# An antibody interface with Virulence activator alpha

The starting design is an antibody Fv that sits on a largely helical surface of Virulence activator alpha from *Micromonospora pisi*. All structures and outcomes described here are model predictions, untested by experiment.

Target: MNSADPQRMAAVYRSLAEQAAATLTAFEEELDWMRAEGYDDTTHPKFGNYAVLRFGVESQRVMREWTSWLASRL

Starting design: VH: EVQLVESGGGLVQPGGSLRLSCAASGFTFSNYAIHWVRQAPGKGLEWVARILIIFGSPRYADSVKGRFTISADTSKNTAYLQMNSLRAEDTAVYYCAKSAIFYGYIIMDVWGQGTLVTVSS VL: DIQMTQSPSSLSASVGDRVTITCRASQDIYANGRNYLAWYQQKPGKAPKLLIYWADNLESGVPSRFSGSGSGTDFTLTISSLQPEDFATYYCQQYRSVPWTFGQGTKVEIK

Here is the predicted structure of the unmutated complex.
Amino acid sequence: MNSADPQRMAAVYRSLAEQAAATLTAFEEELDWMRAEGYDDTTHPKFGNYAVLRFGVESQRVMREWTSWLASRL
Amino acid sequence: EVQLVESGGGLVQPGGSLRLSCAASGFTFSNYAIHWVRQAPGKGLEWVARILIIFGSPRYADSVKGRFTISADTSKNTAYLQMNSLRAEDTAVYYCAKSAIFYGYIIMDVWGQGTLVTVSS
Amino acid sequence: DIQMTQSPSSLSASVGDRVTITCRASQDIYANGRNYLAWYQQKPGKAPKLLIYWADNLESGVPSRFSGSGSGTDFTLTISSLQPEDFATYYCQQYRSVPWTFGQGTKVEIK
Repeated sequence: MNSADPQRMAAVYRSLAEQAAATLTAFEEELDWMRAEGYDDTTHPKFGNYAVLRFGVESQRVMREWTSWLASRL
Repeated sequence: EVQLVESGGGLVQPGGSLRLSCAASGFTFSNYAIHWVRQAPGKGLEWVARILIIFGSPRYADSVKGRFTISADTSKNTAYLQMNSLRAEDTAVYYCAKSAIFYGYIIMDVWGQGTLVTVSS
Repeated sequence: DIQMTQSPSSLSASVGDRVTITCRASQDIYANGRNYLAWYQQKPGKAPKLLIYWADNLESGVPSRFSGSGSGTDFTLTISSLQPEDFATYYCQQYRSVPWTFGQGTKVEIK
């Protein structure tokens, strides 16, 4: 990434961190709903859906953390 | 050319059932949410249901919970709204709409043309 | 559930007028540095069209005379110079929490 303006790049990564945070909030609320419905039981027909959403939560958490870290260093 | 096309509306008696379809084209169906929003004649918009396609995660308005079921078939790029135990107050134009799951994921940016459901004796 | 209340329910205006529509949420819809508020335009016989998201972000292709403002519970849609094609019904919508809810709509009519 050979940007001529590091402060503009920091603003880009802060925006990406905010987007990831909003996505994470929504996914975590959906995960809580799935747990209340029993999807986290391995015998539930929808357990696979729960597993995919759990991956979504973990990936968005990493995205938020990484983009926030990078923005703070630029 | 992103498109959503609803079908399956019609006239049905109270207590009857109807299945609406929302056929999608021009985007990767599984990456999005599909919503159903209805509008009674001369009235405002009411969100009915949505499904997060990749997660198979449905949610419903209280007014339809237990009577309506939203689903999706990714092999056909189509979402469905199964409507059971229909009542006169369910009479409306039913729109389907898409939103992203990630950035801005509840923003319904593309809507279909609507399909009319009339529930009357 | 979050209730959305629009004001006024209808208004009459002339081409060129500045139009302001307000929307109030029954609960704070600010989170993660963003307000979870969208505005839609609907013309008779047509599906709604997205105008603004995140309270103040203009959707691509929407004329710059449309703008959104506000935070928390109180939001405003402004049309700076009303055009003939802007006579329509406008809806606000929150997407902070399920169930997603719309305001009752504001009809903008020709005076």

Numbering is sequential along each chain, and residues without a chain label belong to the target. In CDR-H2, heavy-chain F55 rests against a hydrophobic patch, while heavy-chain R50, L52, S57, P58 and R59 gather around E30 and W33. CDR-H3 reaches Q19, T23, A26, F27 and Q60. Light-chain N32 lies near T25, and light-chain R34 and R96 form salt bridges with E18 and E29.

Each design is compared with the baseline, the best design up to that point.

## CDR-H2 and the surrounding contacts

The first edit is heavy-chain F55L. The phenylalanine packs against F27, V52 and L53, and its backbone hydrogen-bonds to N49. The predicted effect is strongly negative, and the variant has no reliable placement on the target. Leucine is also hydrophobic, but probably cannot cover the patch as a broad, flat ring does.

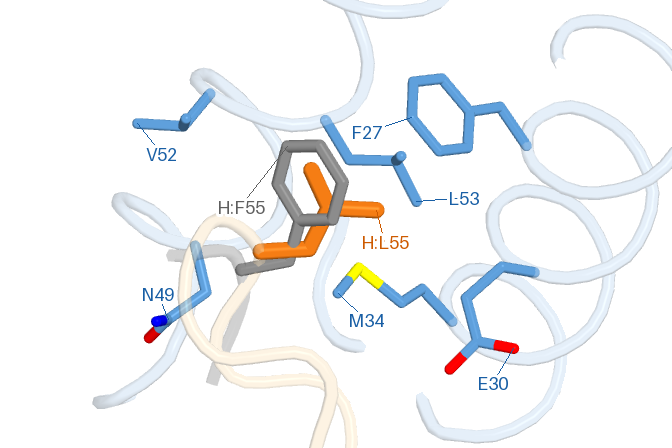
Heavy-chain F55L overlaid on the baseline pose, with the old side chain in gray, the new one in orange and target residues, including F27, V52 and L53, in blue. Only one of the repeated predictions is pictured each time, with dashes for its possible hydrogen bonds; the discussion ignores those that don't recur across predictions.

The next design combines heavy-chain S57E, R59K and Y105H with light-chain N32R. The serine hydrogen-bonds to E30, the arginine pairs with E30 and leans on W33, and the tyrosine covers A26. The asparagine contacts A21 and A22 and hydrogen-bonds to T25. The modelled interaction gets much weaker, with no dependable pose. A glutamate beside E30 could be repelled, although any of the edits may contribute.

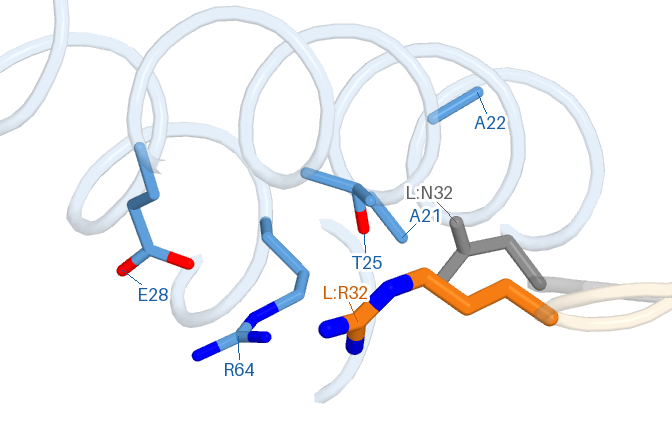
Light-chain N32R overlaid on the baseline pose near A21, A22 and T25.

Heavy-chain L52K, F55V, R59A and I101M come together, replacing residues that touch E30, the hydrophobic patch, the E30–W33 pair and F27, respectively. Here the predicted effect is large and negative, and the Fv finds no settled position. Removing both an aromatic ring and a salt-bridging charge is a plausible cause.

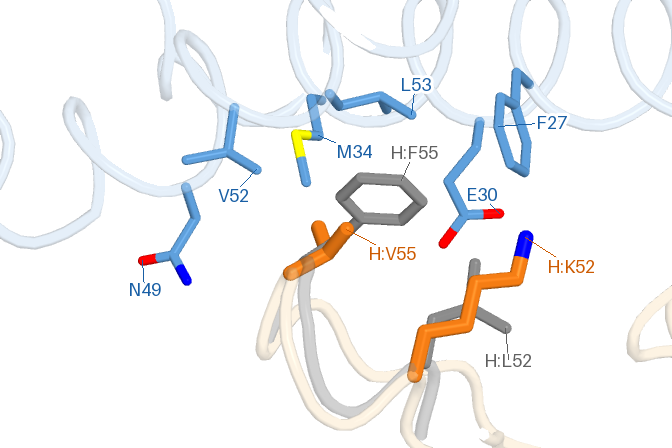
Heavy-chain F55V and L52K overlaid on the baseline pose near F27, E30, V52 and L53.

Heavy-chain F55S, alone, exchanges the ring lying on F27, V52 and L53 for a small polar group. The modelled interaction weakens sharply, leaving the pose uncertain. Serine, like leucine, retains the backbone atoms that could reach N49, which suggests that the ring is what matters. The starting design remains the baseline.

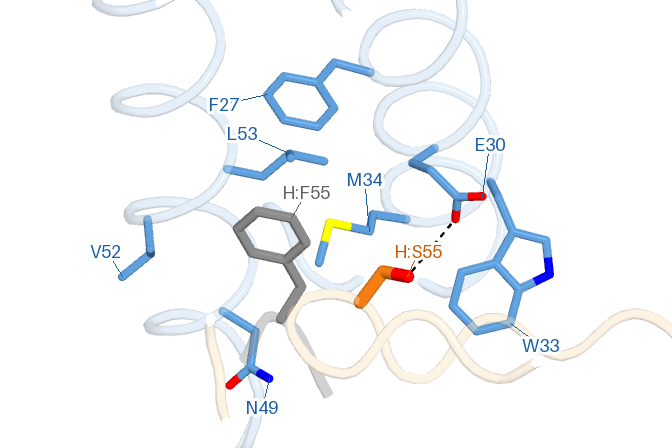
Heavy-chain F55S beside F27, N49, V52 and L53.

## CDR-H3, CDR-L1 and residues behind the contact surface

Heavy-chain Y103G and Y105M are combined with light-chain A31L and N32L. The tyrosines touch Q19 and A26, respectively, the alanine has no lasting contact, and the asparagine meets A21, A22 and T25. The predicted effect is positive, and all four edits enter the baseline.

Heavy-chain G103 now makes a backbone hydrogen bond to T23, while heavy-chain M105 has no persistent contact. Light-chain L31 packs against T25 and light-chain L32 against A21, and the light-chain R34 salt bridge to E18 disappears. Leucines may suit the methyl groups on this helix face, and glycine may let CDR-H3 settle closer, but this design cannot apportion the credit.

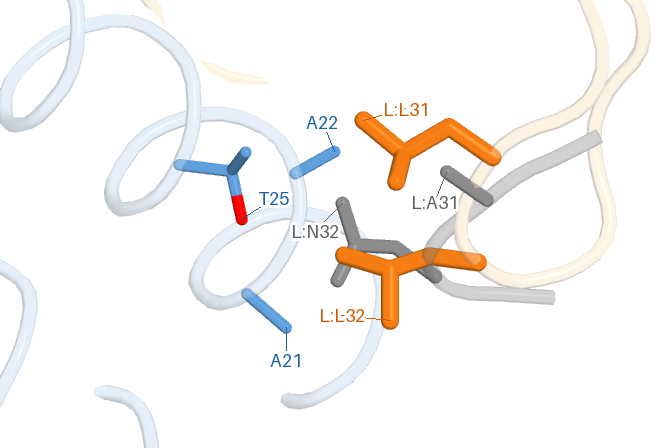
Light-chain A31L and N32L near A21, A22 and T25.

Heavy-chain I106N changes a CDR-H3 residue with no stable hold on the target. The modelled interaction gets stronger, and the edit is kept. The asparagine makes no lasting contact either, but heavy-chain F102 gains packing against T23, perhaps through a shift in the loop.

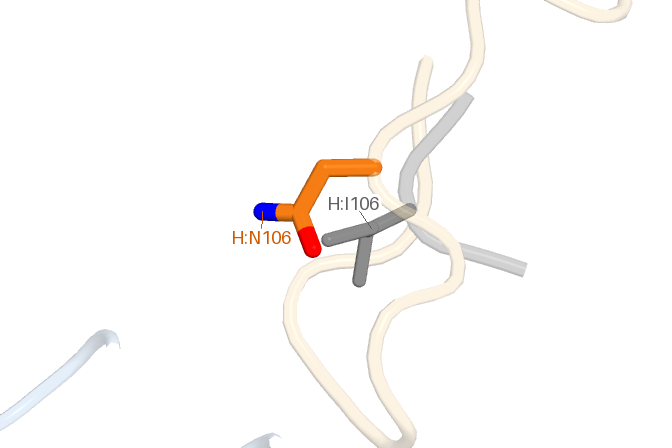
Heavy-chain I106N, with no target residue close enough to show.

In the same loop, heavy-chain A100Y enlarges another residue that lacks a regular target contact. Its predicted effect is positive, so it joins the baseline. The tyrosine also stays off the target, and the contacts do not explain the gain.

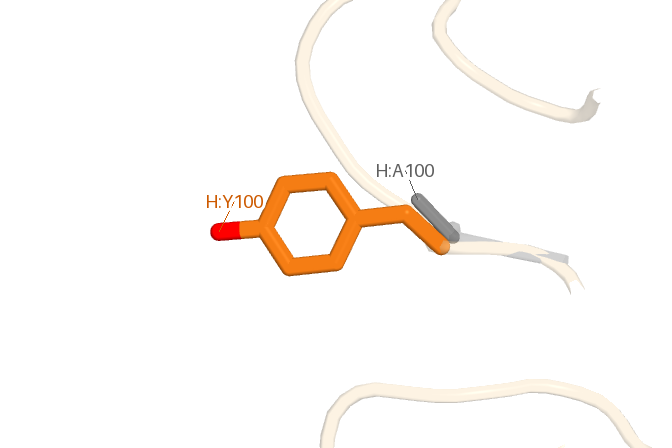
Heavy-chain A100Y, with no target residue within the view.

Heavy-chain I34M alters a CDR-H1 residue that does not engage the target. The modelled interaction is essentially unchanged, and the edit is not kept. Methionine likewise makes no steady contact, so this hydrophobic exchange appears tolerated.

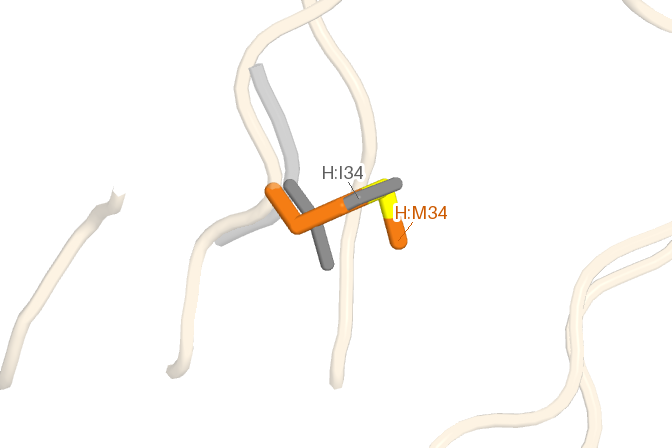
Heavy-chain I34M, with no target residue nearby.

Heavy-chain I34M returns with heavy-chain G103F and light-chain L32N and S97K. Of the old residues, only the glycine, bonded to T23, and the leucine, against A21, contact the target consistently. The predicted effect is markedly negative. Heavy-chain F103 keeps the hydrogen bond and reaches Q19, light-chain N32 only grazes T25, and the other two make no steady contact. Heavy-chain I101 loses F27, suggesting a displaced CDR-H3.

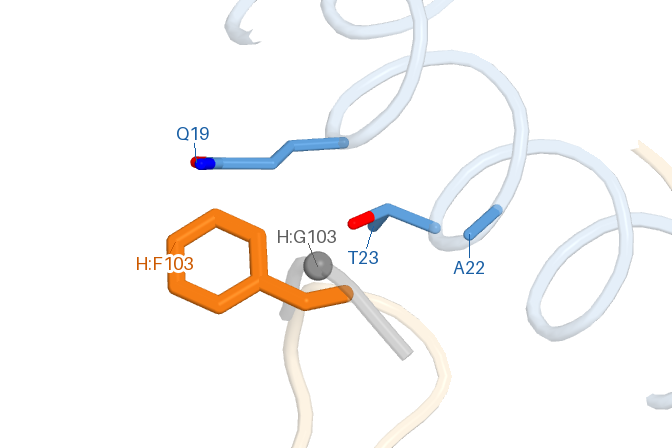
Heavy-chain G103F near Q19, A22 and T23.

Another design joins heavy-chain I54F and G103F to light-chain L31A and L32N. Beforehand, the isoleucine brushes V52, the glycine bonds to T23, and the leucines cover T25 and A21. The modelled interaction becomes far weaker.

Heavy-chain F54 packs against V52, and heavy-chain F103 meets Q19 without the T23 bond. Light-chain A31 loses T25, light-chain N32 recovers its starting contacts, and light-chain R34 hydrogen-bonds to S15. Heavy-chain I101 again leaves F27. New contacts evidently need not offset lost packing, though the shared G103F and L32N edits cannot be disentangled here.

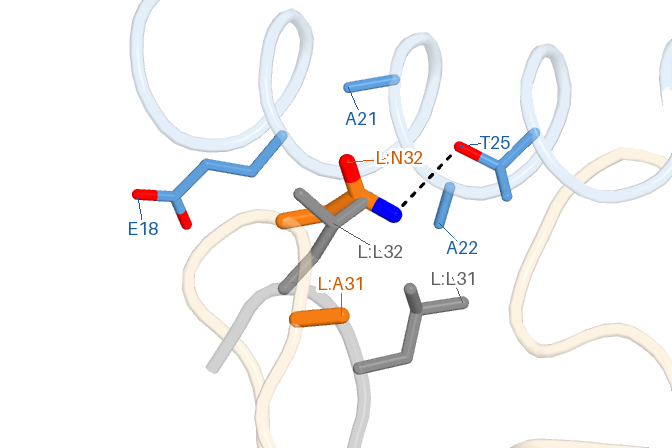
Light-chain L31A and L32N near A21, A22 and T25.

## The surface around E30 and F27

Heavy-chain R50D, L52Y and F55I accompany light-chain Y36F. The arginine forms a salt bridge with E30, the leucine packs against that glutamate, the phenylalanine covers the hydrophobic patch, and the tyrosine skims A22. A large negative effect is predicted, and no trustworthy pose emerges. Charge reversal beside E30 and loss of the ring are both likely liabilities.

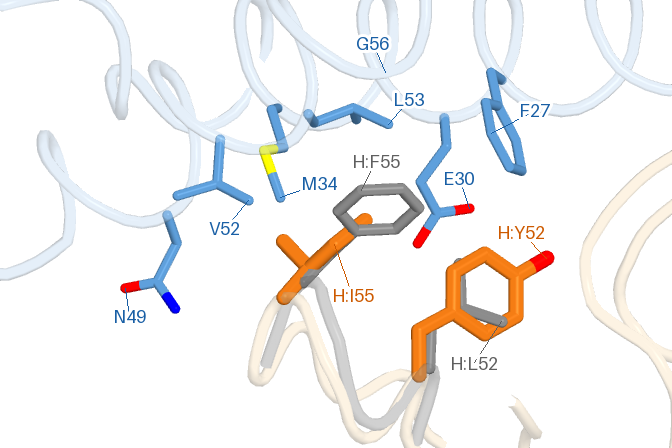
Heavy-chain F55I and L52Y overlaid on the baseline pose near F27, E30, V52 and L53.

Heavy-chain F102W enlarges the ring that lies against T23 and F27. The predicted effect is about neutral, and the baseline keeps phenylalanine. Tryptophan preserves both contacts and adds Q60, so there seems to be room for it but little to gain.

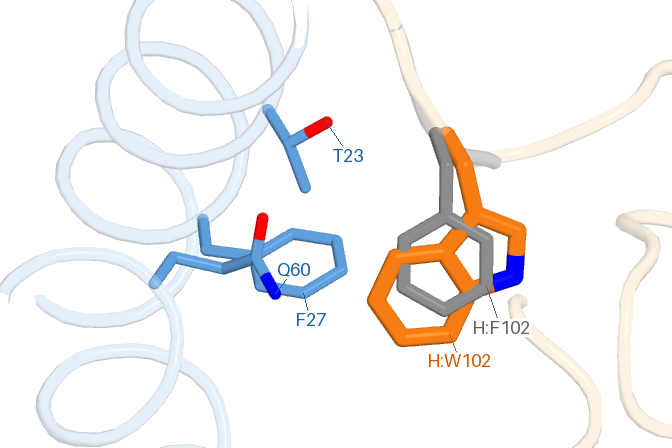
Heavy-chain F102W beside T23, F27 and Q60.

## The helix face from A21 to T25

Heavy-chain G103P replaces the glycine whose backbone bonds to T23. The modelled interaction is greatly weakened, and the placement becomes unreliable. Proline restricts the backbone and lacks an amide hydrogen, either of which could disrupt this close approach.

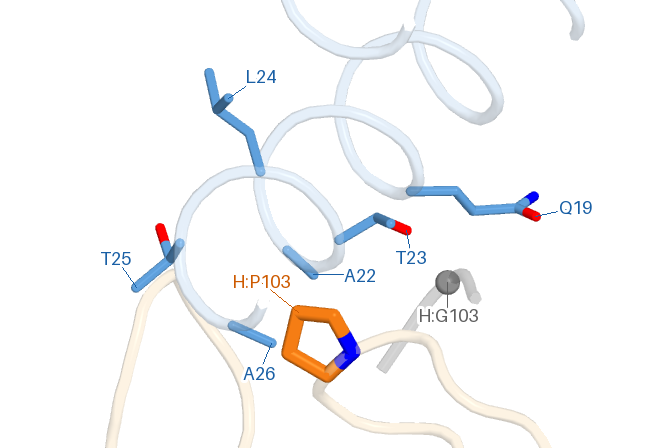
Heavy-chain G103P overlaid on the baseline pose near Q19, A22 and T23.

Light-chain L31N puts a polar amide in place of the leucine packed against T25. The predicted effect is negative. Asparagine makes only glancing contact with T25, consistent with a preference for a sizeable nonpolar side chain.

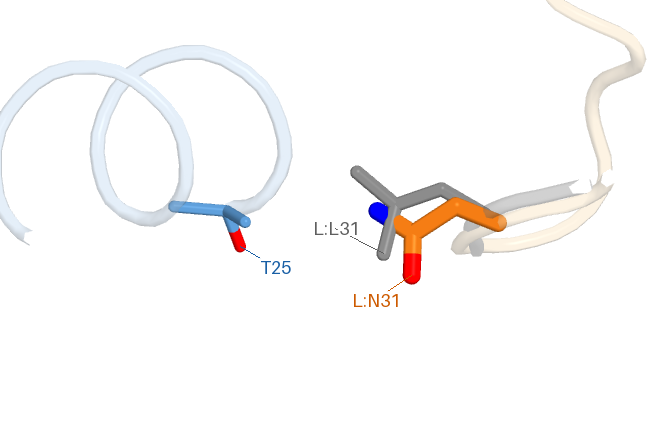
Light-chain L31N beside T25.

Light-chain L32N, alone, removes the leucine resting on A21. With this reversion the modelled interaction gets weaker. Asparagine hydrogen-bonds to T25 but gives up A21, suggesting that nonpolar packing is worth more here than the polar bond.

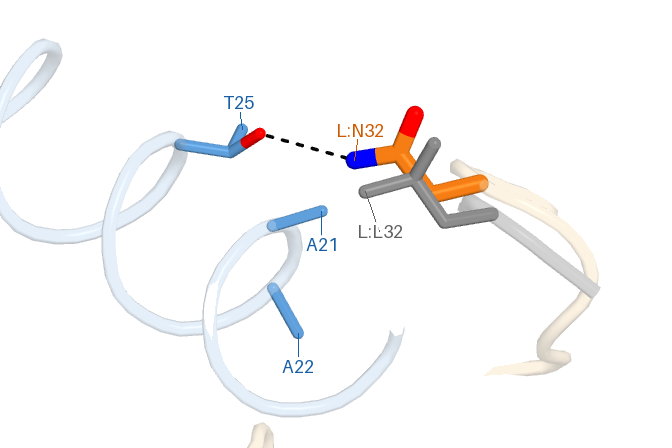
Light-chain L32N near A21, A22 and T25.

## What the target favors

The best design carries heavy-chain A100Y, Y103G, Y105M and I106N with light-chain A31L and N32L. Its modelled interaction is much stronger than at the start, although confidence in the interface is only moderate.

Best design: VH: EVQLVESGGGLVQPGGSLRLSCAASGFTFSNYAIHWVRQAPGKGLEWVARILIIFGSPRYADSVKGRFTISADTSKNTAYLQMNSLRAEDTAVYYCAKSYIFGGMNIMDVWGQGTLVTVSS VL: DIQMTQSPSSLSASVGDRVTITCRASQDIYLLGRNYLAWYQQKPGKAPKLLIYWADNLESGVPSRFSGSGSGTDFTLTISSLQPEDFATYYCQQYRSVPWTFGQGTKVEIK

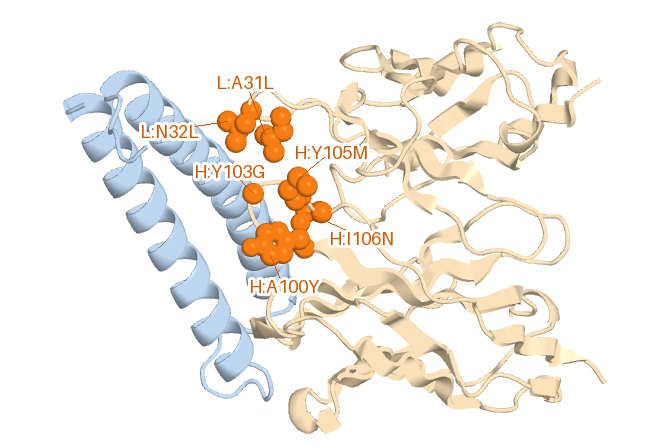
The final complex, with the target in pale blue, the binder in pale orange and side chains that differ from the start as orange spheres.

The predictions favor an aromatic ring at heavy-chain 55 against F27, V52 and L53, with heavy-chain I101 and either phenylalanine or tryptophan at heavy-chain 102 also covering F27. They favor leucines at light-chain 31 and 32 and, less directly, glycine at heavy-chain 103 beside T23. Heavy-chain Y100 and N106 help without steady target contacts.

Heavy-chain R50, S57 and R59 complement E30, and light-chain R96 pairs with E29, though none is tested alone. The predictions argue against smaller, nonaromatic residues at heavy-chain 55, proline at heavy-chain 103 and asparagine in place of either light-chain leucine. On the evidence of combined edits only, they also discourage phenylalanine at heavy-chain 103 and acidic side chains facing E30.